A glutamine on one strand of the target, a putative restriction endonuclease domain-containing protein, met three parts of an 84-residue minibinder: a helix, a loop and a strand. All structures and binding effects described here were computed, not measured in a laboratory.

Target sequence: MPGSVEAIQHVDLDLELVPADQPGHSRRPDLVVVHRSAVERVHAERGLLRASEALLVVEIVAPGSQRTDSVAKRGEYADAGIPHHWIVDITEPVSLVACHLAGDIGYQDDGAVTGTFTATEPLPVRIDLIALL

Starting binder: EYNLGPALANPSKLFSPGSNFSIHYSFDEENGKMIVTIRVYDGGDELEKYELEYDEDSEEEYKKVYKEQKKLMKKIKKYIKKNQ

Predicted structure:
């Protein structure tokens, strides 16, 4: 099955927003989902994962963290062309906003979901959001 | 369907930026298992690697592995502090 995926925590992601001959602009998402081939490439080359290799980036917002950073990151991930971005707020009730790229207008979403989240894109998932507490 | 619950219950929010580790979640569809791989680095070189696995359909296994992962992350955090 081509396109086996891995979910990875605590790694840097090159957003590819600056020319290659300059210092890169990178972020460390709470979770990034990539194809396994990207992991193999990074292992072989000893570099960073790239935004063009990412299917999904997830940011977790906790009590006391800056919500304005979430807005800025959402814009940057959209500019980097990452197809899916989830924003998980672990303030009760736990909620998830699933963003996807919508052509030339950046990310779109259908609002926050509580309880159980399901999706088929970028991968088939079912998440019990309450269990994240 | 993947259960990303363990990945999203992310203890890395409790660490300072700059910690030298990564956690990979890969799914073995043939055996119905999620494999959790924790790697500890020094300057891009892998120093340590830990593997845990759980049956994706077993809430009991998932909870046990999650607790084991949390204990392991505490040990790794102490290890990193002592060597920096």
């Amino acid at each position: 099955m081509p396109g086996s995926v891995e979910a990875i925590q605590h790694v840097d992601l090159d957003l590819e927003l600056v020319p290659a001959d300059q210092p890169g602009h990178s972020r460390r998402p709470d979770l990034v989902v990539v194809h396994r081939s990207a992991v193999e490439r990074v292992h072989a080359e000893r570099g960073l994962l790239r935004a063009s290799e990412a299917l999904l980036v997830v940011e977790i917002v906790a009590p006391g963290s800056q919500r304005t950073d979430s807005v800025a990151k959402r814009g940057e991930y959209a500019d980097a062309g990452i197809p899916h971005h989830w924003i998980v707020d672990i303030t009760e009730p736990v909620s998830l906003v699933a963003c996807h790229l919508a052509g030339d207008i950046g990310y779109q979403d259908d609002g926050a979901v509580t309880g159980t989240f399901t999706a088929t894109e970028p991968l088939p998932v079912r998440i019990d959001l309450i269990a994240l507490l | 369907e993947y259960n990303l619950g363990p990945a999203l219950a992310n203890p890395s929010k409790l660490f300072s930026p700059g910690s030298n580790f990564s956690i990979h979640y890969s799914f073995d569809e043939e055996n119905g298992k999620m494999i959790v791989t924790i790697r500890v680095y020094d300057g891009g070189d892998e120093l340590e690697k830990y593997e845990l696995e759980y049956d994706e359909d077993s809430e009991e296994e998932y909870k046990k592995v999650y607790k084991e992962q949390k204990k392991l992350m505490k040990k790794i955090k102490k290890y990193i502090k002592k060597n920096q």

Each variant carried swaps in the template, meaning the best binder so far.

## Variant 1: Leu4 and Gln69

The binder's Leu4 to Ile came with Gln69 to Glu. Leu4, in the first helix, lay against target Trp86, Val125 and Ile127, while Gln69 had no steady contact. Carrying both swaps, the binder formed a weaker predicted interaction than the template. Ile4 kept the same neighbors, although binder Tyr2 lost a backbone hydrogen bond to target Arg126. Beta-branched isoleucine may suit the helix less well, but neither swap was isolated.

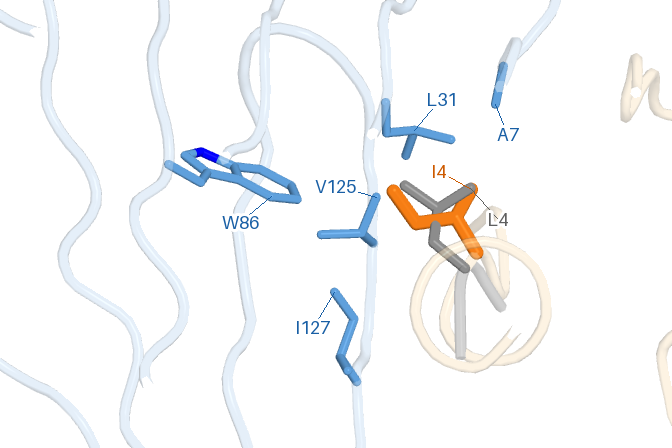
Leu4 to Ile, with the old side chain gray, the new one orange, and target residues including Trp86, Val125 and Ile127 blue. These views use one predicted model apiece and draw its polar contacts as dashes; a bond that most other predictions lack is treated as absent in the text.

## Variant 2: Glu1 and Leu8

Glu1 to Met accompanied Leu8 to Lys. Glu1 grazed target Pro124 and Arg126, and helical Leu8 nestled among target Leu31, Val58, Ile127 and Leu132. With these swaps, the binder was expected to attach less firmly. No reliable pose emerged, plausibly because burying a charge in that hydrophobic patch is costly.

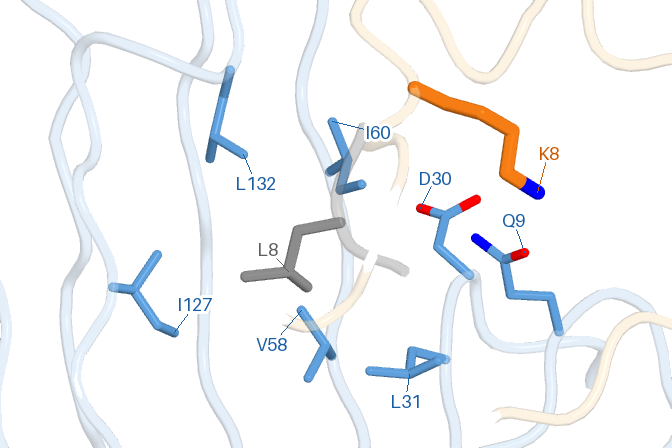
Leu8 to Lys, overlaid on the template's pose, near target Leu31, Val58, Ile127 and Leu132.

## Variant 3: Asn10 and Tyr62

Asn10 to Arg changed a loop residue resting on target Gln9, and Tyr62 to Ile changed a second-helix residue with no steady contact. This variant was no different from the template in predicted binding. Arg10 only brushed Gln9, while binder Ala9 gained contact with target Leu132, perhaps an even trade.

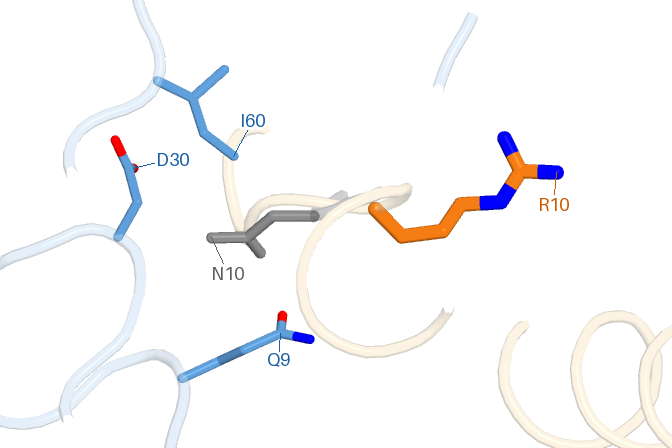
Asn10 to Arg near target Gln9, Asp30 and Ile60.

## Variant 4: Phe21 and Glu51

Phe21 to Tyr was evaluated with Glu51 to Lys. Phe21, on the first strand, leaned on target His10, while Glu51 had no lasting contact. The result was modelled to bind as tightly as the template. Tyr21 stayed against His10 and added a backbone hydrogen bond to it, suggesting that either aromatic ring served.

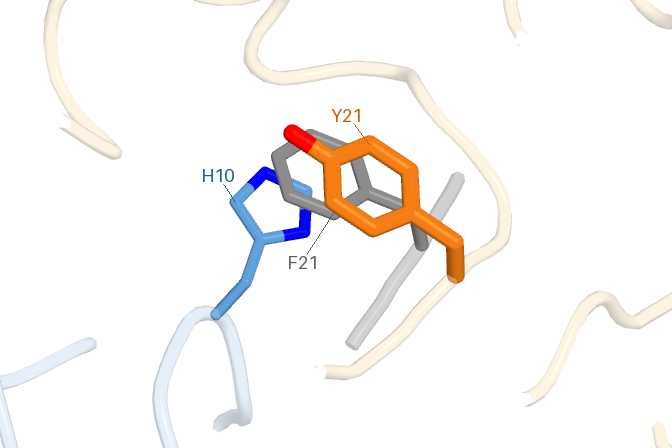
Phe21 to Tyr beside target His10.

## Variant 5: Tyr25

Tyr25 to Leu altered a first-strand residue that paired backbones with target Ala7, lay over Ala7 and Gln9, and hydrogen-bonded to Gln9. Carrying leucine, the binder formed a far weaker predicted interaction than the template. It could not be placed confidently. Hydrophobicity alone apparently could not replace tyrosine's flat ring and hydroxyl.

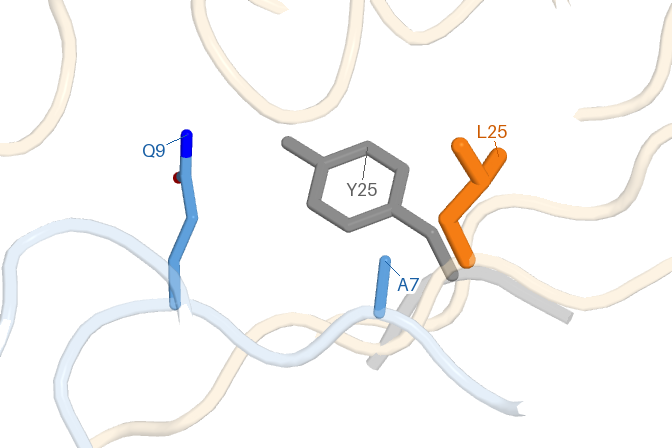
Tyr25 to Leu beside target Ala7 and Gln9.

## Variant 6: Asn10 and Ile23

Asn10 to Gln was paired with Ile23 to Arg. Both old residues met target Gln9, with first-strand Ile23 hydrogen-bonding backbone to backbone. The binder was predicted to attach far less firmly. Its pose was uncertain. Disturbed strand pairing was one possible cause, though this variant could not separate the swaps.

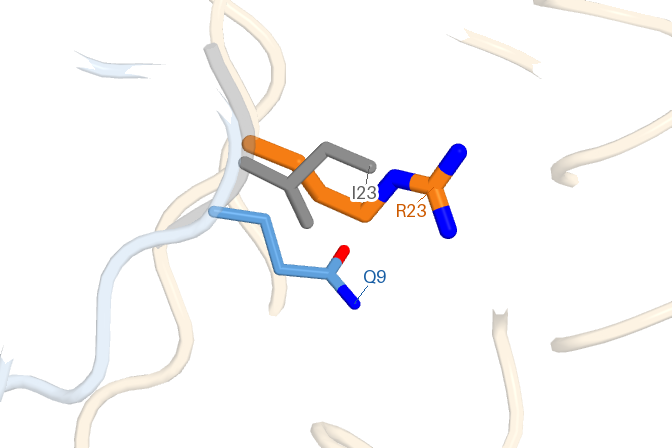
Ile23 to Arg beside target Gln9.

## Variant 7: Leu8 and Ser19

Leu8 to Pro replaced the leucine in the target's hydrophobic patch, and Ser19 to Ile changed a loop residue skimming target His10 and Arg28. This variant was a weaker predicted binder than the template. It had no dependable pose. Proline lacks a backbone amide hydrogen and may have distorted the helix while giving up leucine's reach.

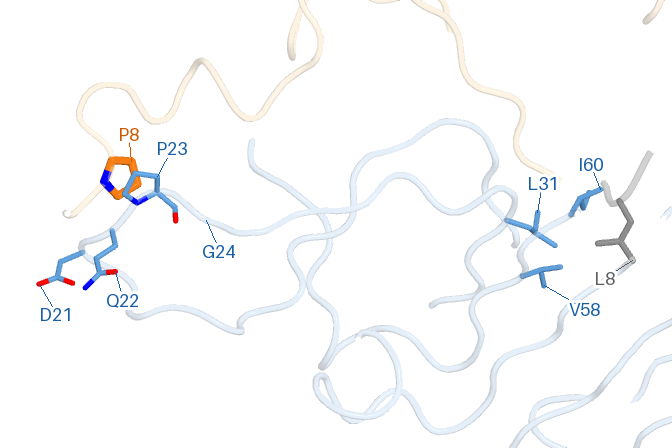
Leu8 to Pro, overlaid on the template's pose, near target Leu31, Val58 and Ile60.

## Variant 8: Ile23

Ile23 to Arg was evaluated alone, at the position paired with target Gln9. The result was a far looser predicted binder than the template, again without a trustworthy pose. This swap was therefore enough to account for variant 6. Arginine has the same backbone, so isoleucine's hydrophobic, strand-favoring side chain probably helped hold that backbone in place.

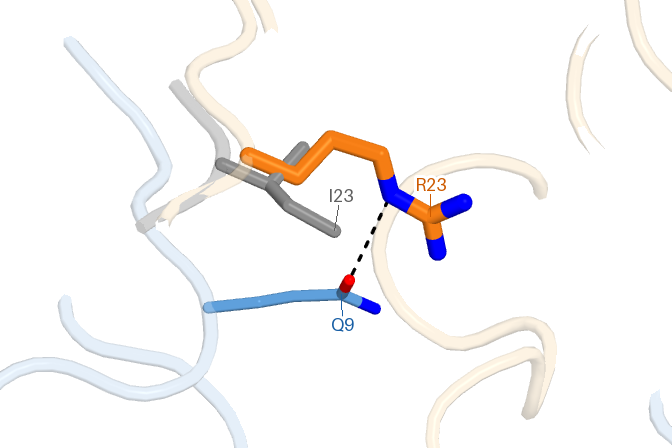
Ile23 to Arg next to target Gln9.

## Variant 9: Tyr2

Tyr2 to Phe removed a hydroxyl from a residue that touched target Val5, Leu123 and Pro124 and shared backbone hydrogen bonds with Pro124 and Arg126. The computed interaction matched the template's. Phe2 lay against target Val5, Ala7 and Leu123 without those bonds. Ring packing seemed to matter more, which also made the lost bond a doubtful explanation for variant 1.

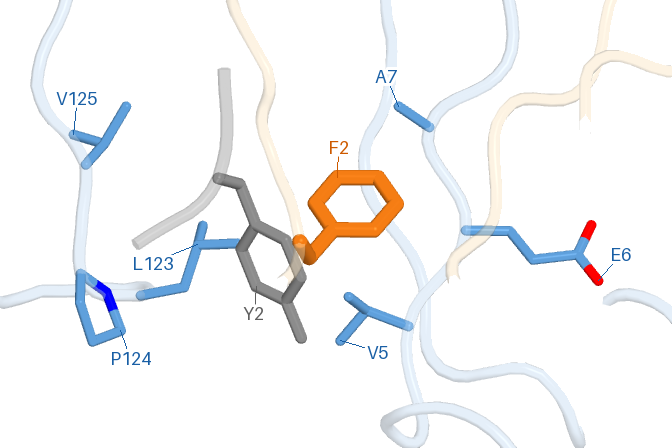
Tyr2 to Phe among target Val5, Ala7, Leu123 and Pro124.

## Variant 10: Ala7 and Tyr25

The binder's Ala7 to Lys joined Tyr25 to Lys. Helical Ala7 touched target Leu31, and both old residues hydrogen-bonded to target Gln9. Carrying these lysines, the binder was expected to attach far less firmly. No convincing pose resulted. Losing the tyrosine could have sufficed, leaving the effect at position 7 unknown.

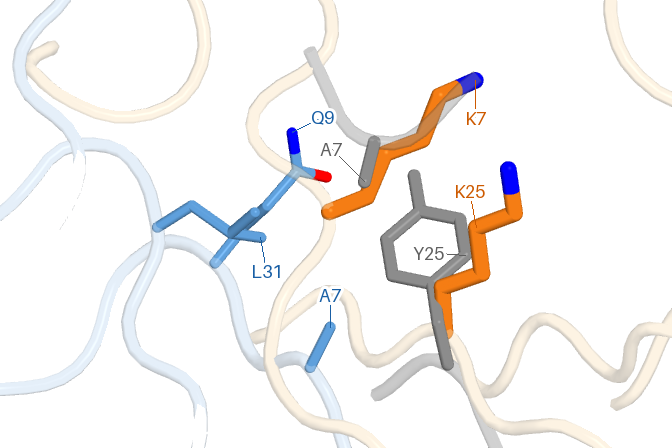
Tyr25 to Lys and Ala7 to Lys, overlaid on the template's pose, near target Ala7, Gln9 and Leu31.

## Variant 11: Leu8 and Tyr25

Leu8 to Ala shortened the side chain in the hydrophobic patch, while Tyr25 to Lys removed the ring over target Ala7 and Gln9. This variant was a far weaker predicted binder than the template. Its placement was unresolved. Alanine may have underfilled the patch, but every variant lacking Tyr25 had fared similarly.

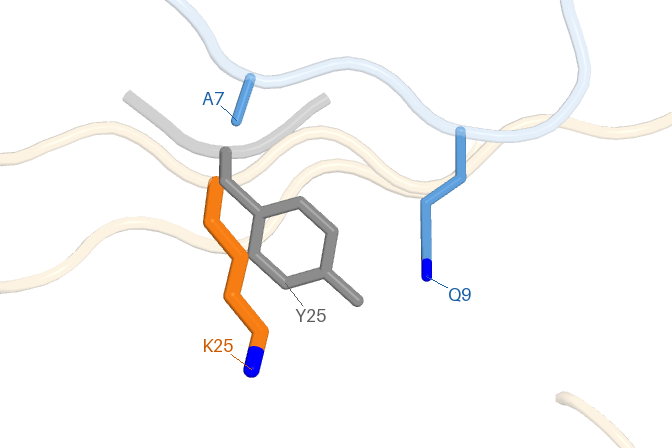
Tyr25 to Lys, overlaid on the template's pose, beside target Ala7 and Gln9.

## Variant 12: Gly44 and Glu60

Gly44 to Tyr was evaluated with Glu60 to Lys. Gly44, in a loop, just reached target Arg46, and second-helix Glu60 had no steady contact. The result was a tighter predicted binder and became the template. Tyr44 settled against target Arg46 and Gly47, while Lys60 found no partner on the target. Binder Ala9 gained contact with target Leu132, and binder Lys13 lost its hydrogen bond to target Ile60. The ring's added surface was the likelier cause, though it was not tested alone.

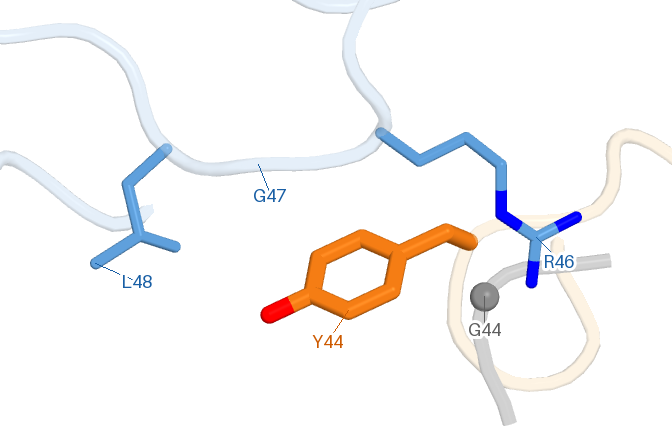
Gly44 to Tyr beside target Arg46, Gly47 and Leu48.

## Variant 13: Asp28

Asp28 to Glu lengthened a first-strand residue that had no stable target contact. Carrying it, the binder formed a far stronger predicted interaction, and the swap was kept. Glu28 itself only grazed target Ser4, but binder Phe27 now paired backbones with target Val5, and binder His24 and Ser26 gained contacts with target Glu6. Binder Leu4 and Leu8 lost touch with target Ile127, and Tyr2 lost its bond to target Arg126. Glutamate suits strands better than aspartate does, so it may have helped the pairing extend.

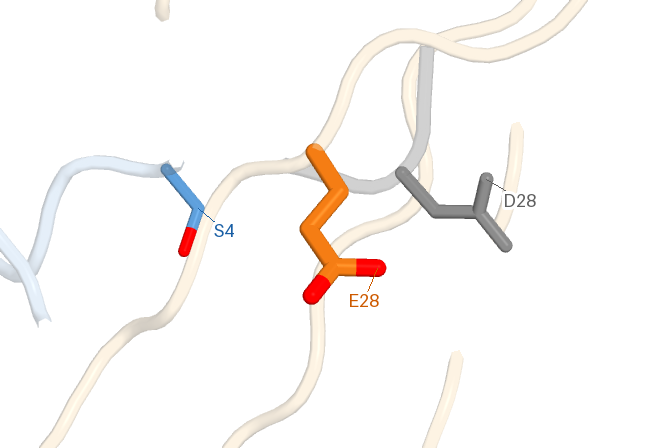
Asp28 to Glu near target Ser4.

## Variant 14: Gly5 and Ser26

Gly5 to Gln came with Ser26 to Ala. Helical Gly5 brushed target Leu132, and first-strand Ser26 hydrogen-bonded to target Glu6. The binder was predicted to attach more firmly, and both swaps entered the template. Gln5 lay along target Ile127 and Asp128, hydrogen-bonding to the latter's backbone, while Ala26 rested on Glu6. Binder Leu8 traded target Leu31 for Ile127, and binder Arg39 no longer sat near the like-charged target Arg36. New contacts, a steadier helix or reduced repulsion could each have helped.

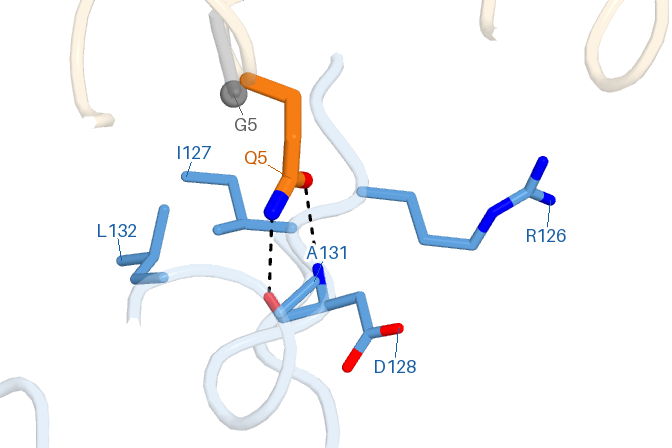
Gly5 to Gln near target Ile127, Asp128 and Leu132.

## Variant 15: Asn20 and Glu29

Asn20 to His and Glu29 to Gln changed residues that lightly touched target Arg28 and Met1, respectively. This variant was no different from the template in predicted binding. Neither new residue held a contact. Binder Tyr62 reached target Arg126 while binder Ser19 lost a backbone hydrogen bond to Arg28, apparently with little net effect.

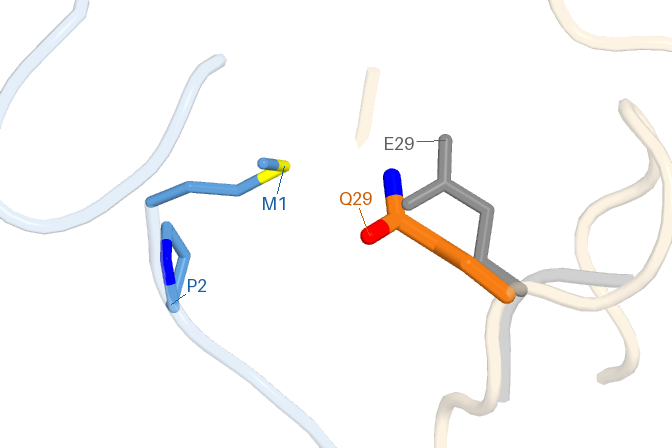
Glu29 to Gln near target Met1 and Pro2.

## Variant 16: Asn20

Asn20 to His was evaluated alone, in the loop bordering target Arg28. The result was computed to bind as tightly as the template. His20 made no steady contact and Ser19 again lost its bond, suggesting that this edge contributed little.

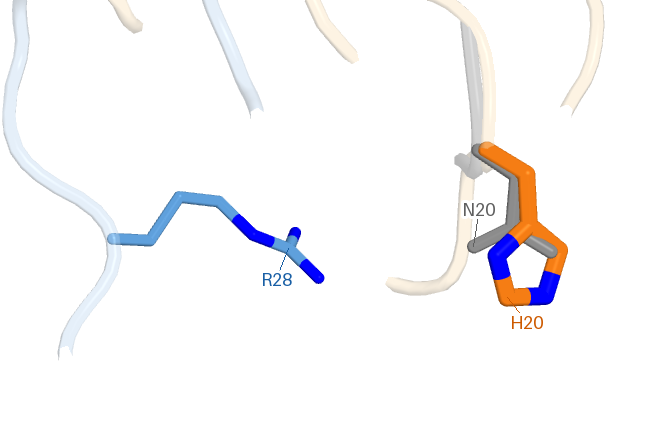
Asn20 to His near target Arg28.

## What the predictions favored

The best design was variant 14, predicted to bind far better than the start, with a confidently modelled interface. It carried Gly5 to Gln, Ser26 to Ala, Asp28 to Glu, Gly44 to Tyr and Glu60 to Lys.

Final binder: EYNLQPALANPSKLFSPGSNFSIHYAFEEENGKMIVTIRVYDGYDELEKYELEYDEDSEKEYKKVYKEQKKLMKKIKKYIKKNQ

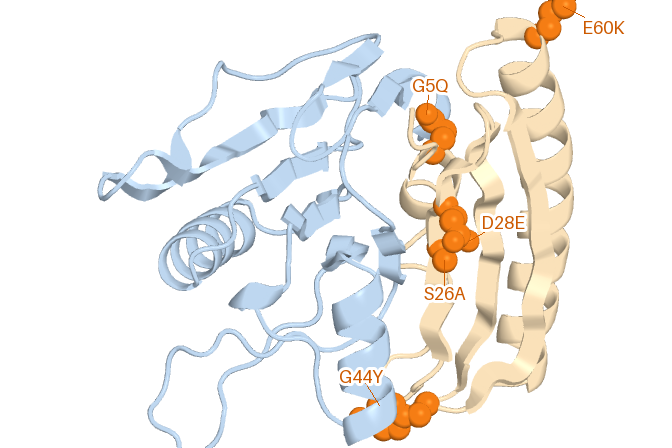
The final complex, with the target pale blue, the binder pale orange and the changed side chains as orange spheres.

Above all, the predictions favored a binder strand paired with target Val5, Ala7 and Gln9. That strand did best with isoleucine at 23, tyrosine at 25 and glutamate at 28, which formed a salt bridge with target Arg36 in the final model. On the binder's helix, they favored leucines at 4 and 8 against the target's hydrophobic surface around Trp86 and Val58.

Glutamine at binder position 5 and tyrosine at 44 added contacts where glycines had offered little, though each arrived with a second swap. Positions 2 and 21 accepted either phenylalanine or tyrosine. The predictions argued most clearly against arginine at 23 and against losing Tyr25, and, from paired swaps only, against a charged, helix-breaking or very small residue at 8.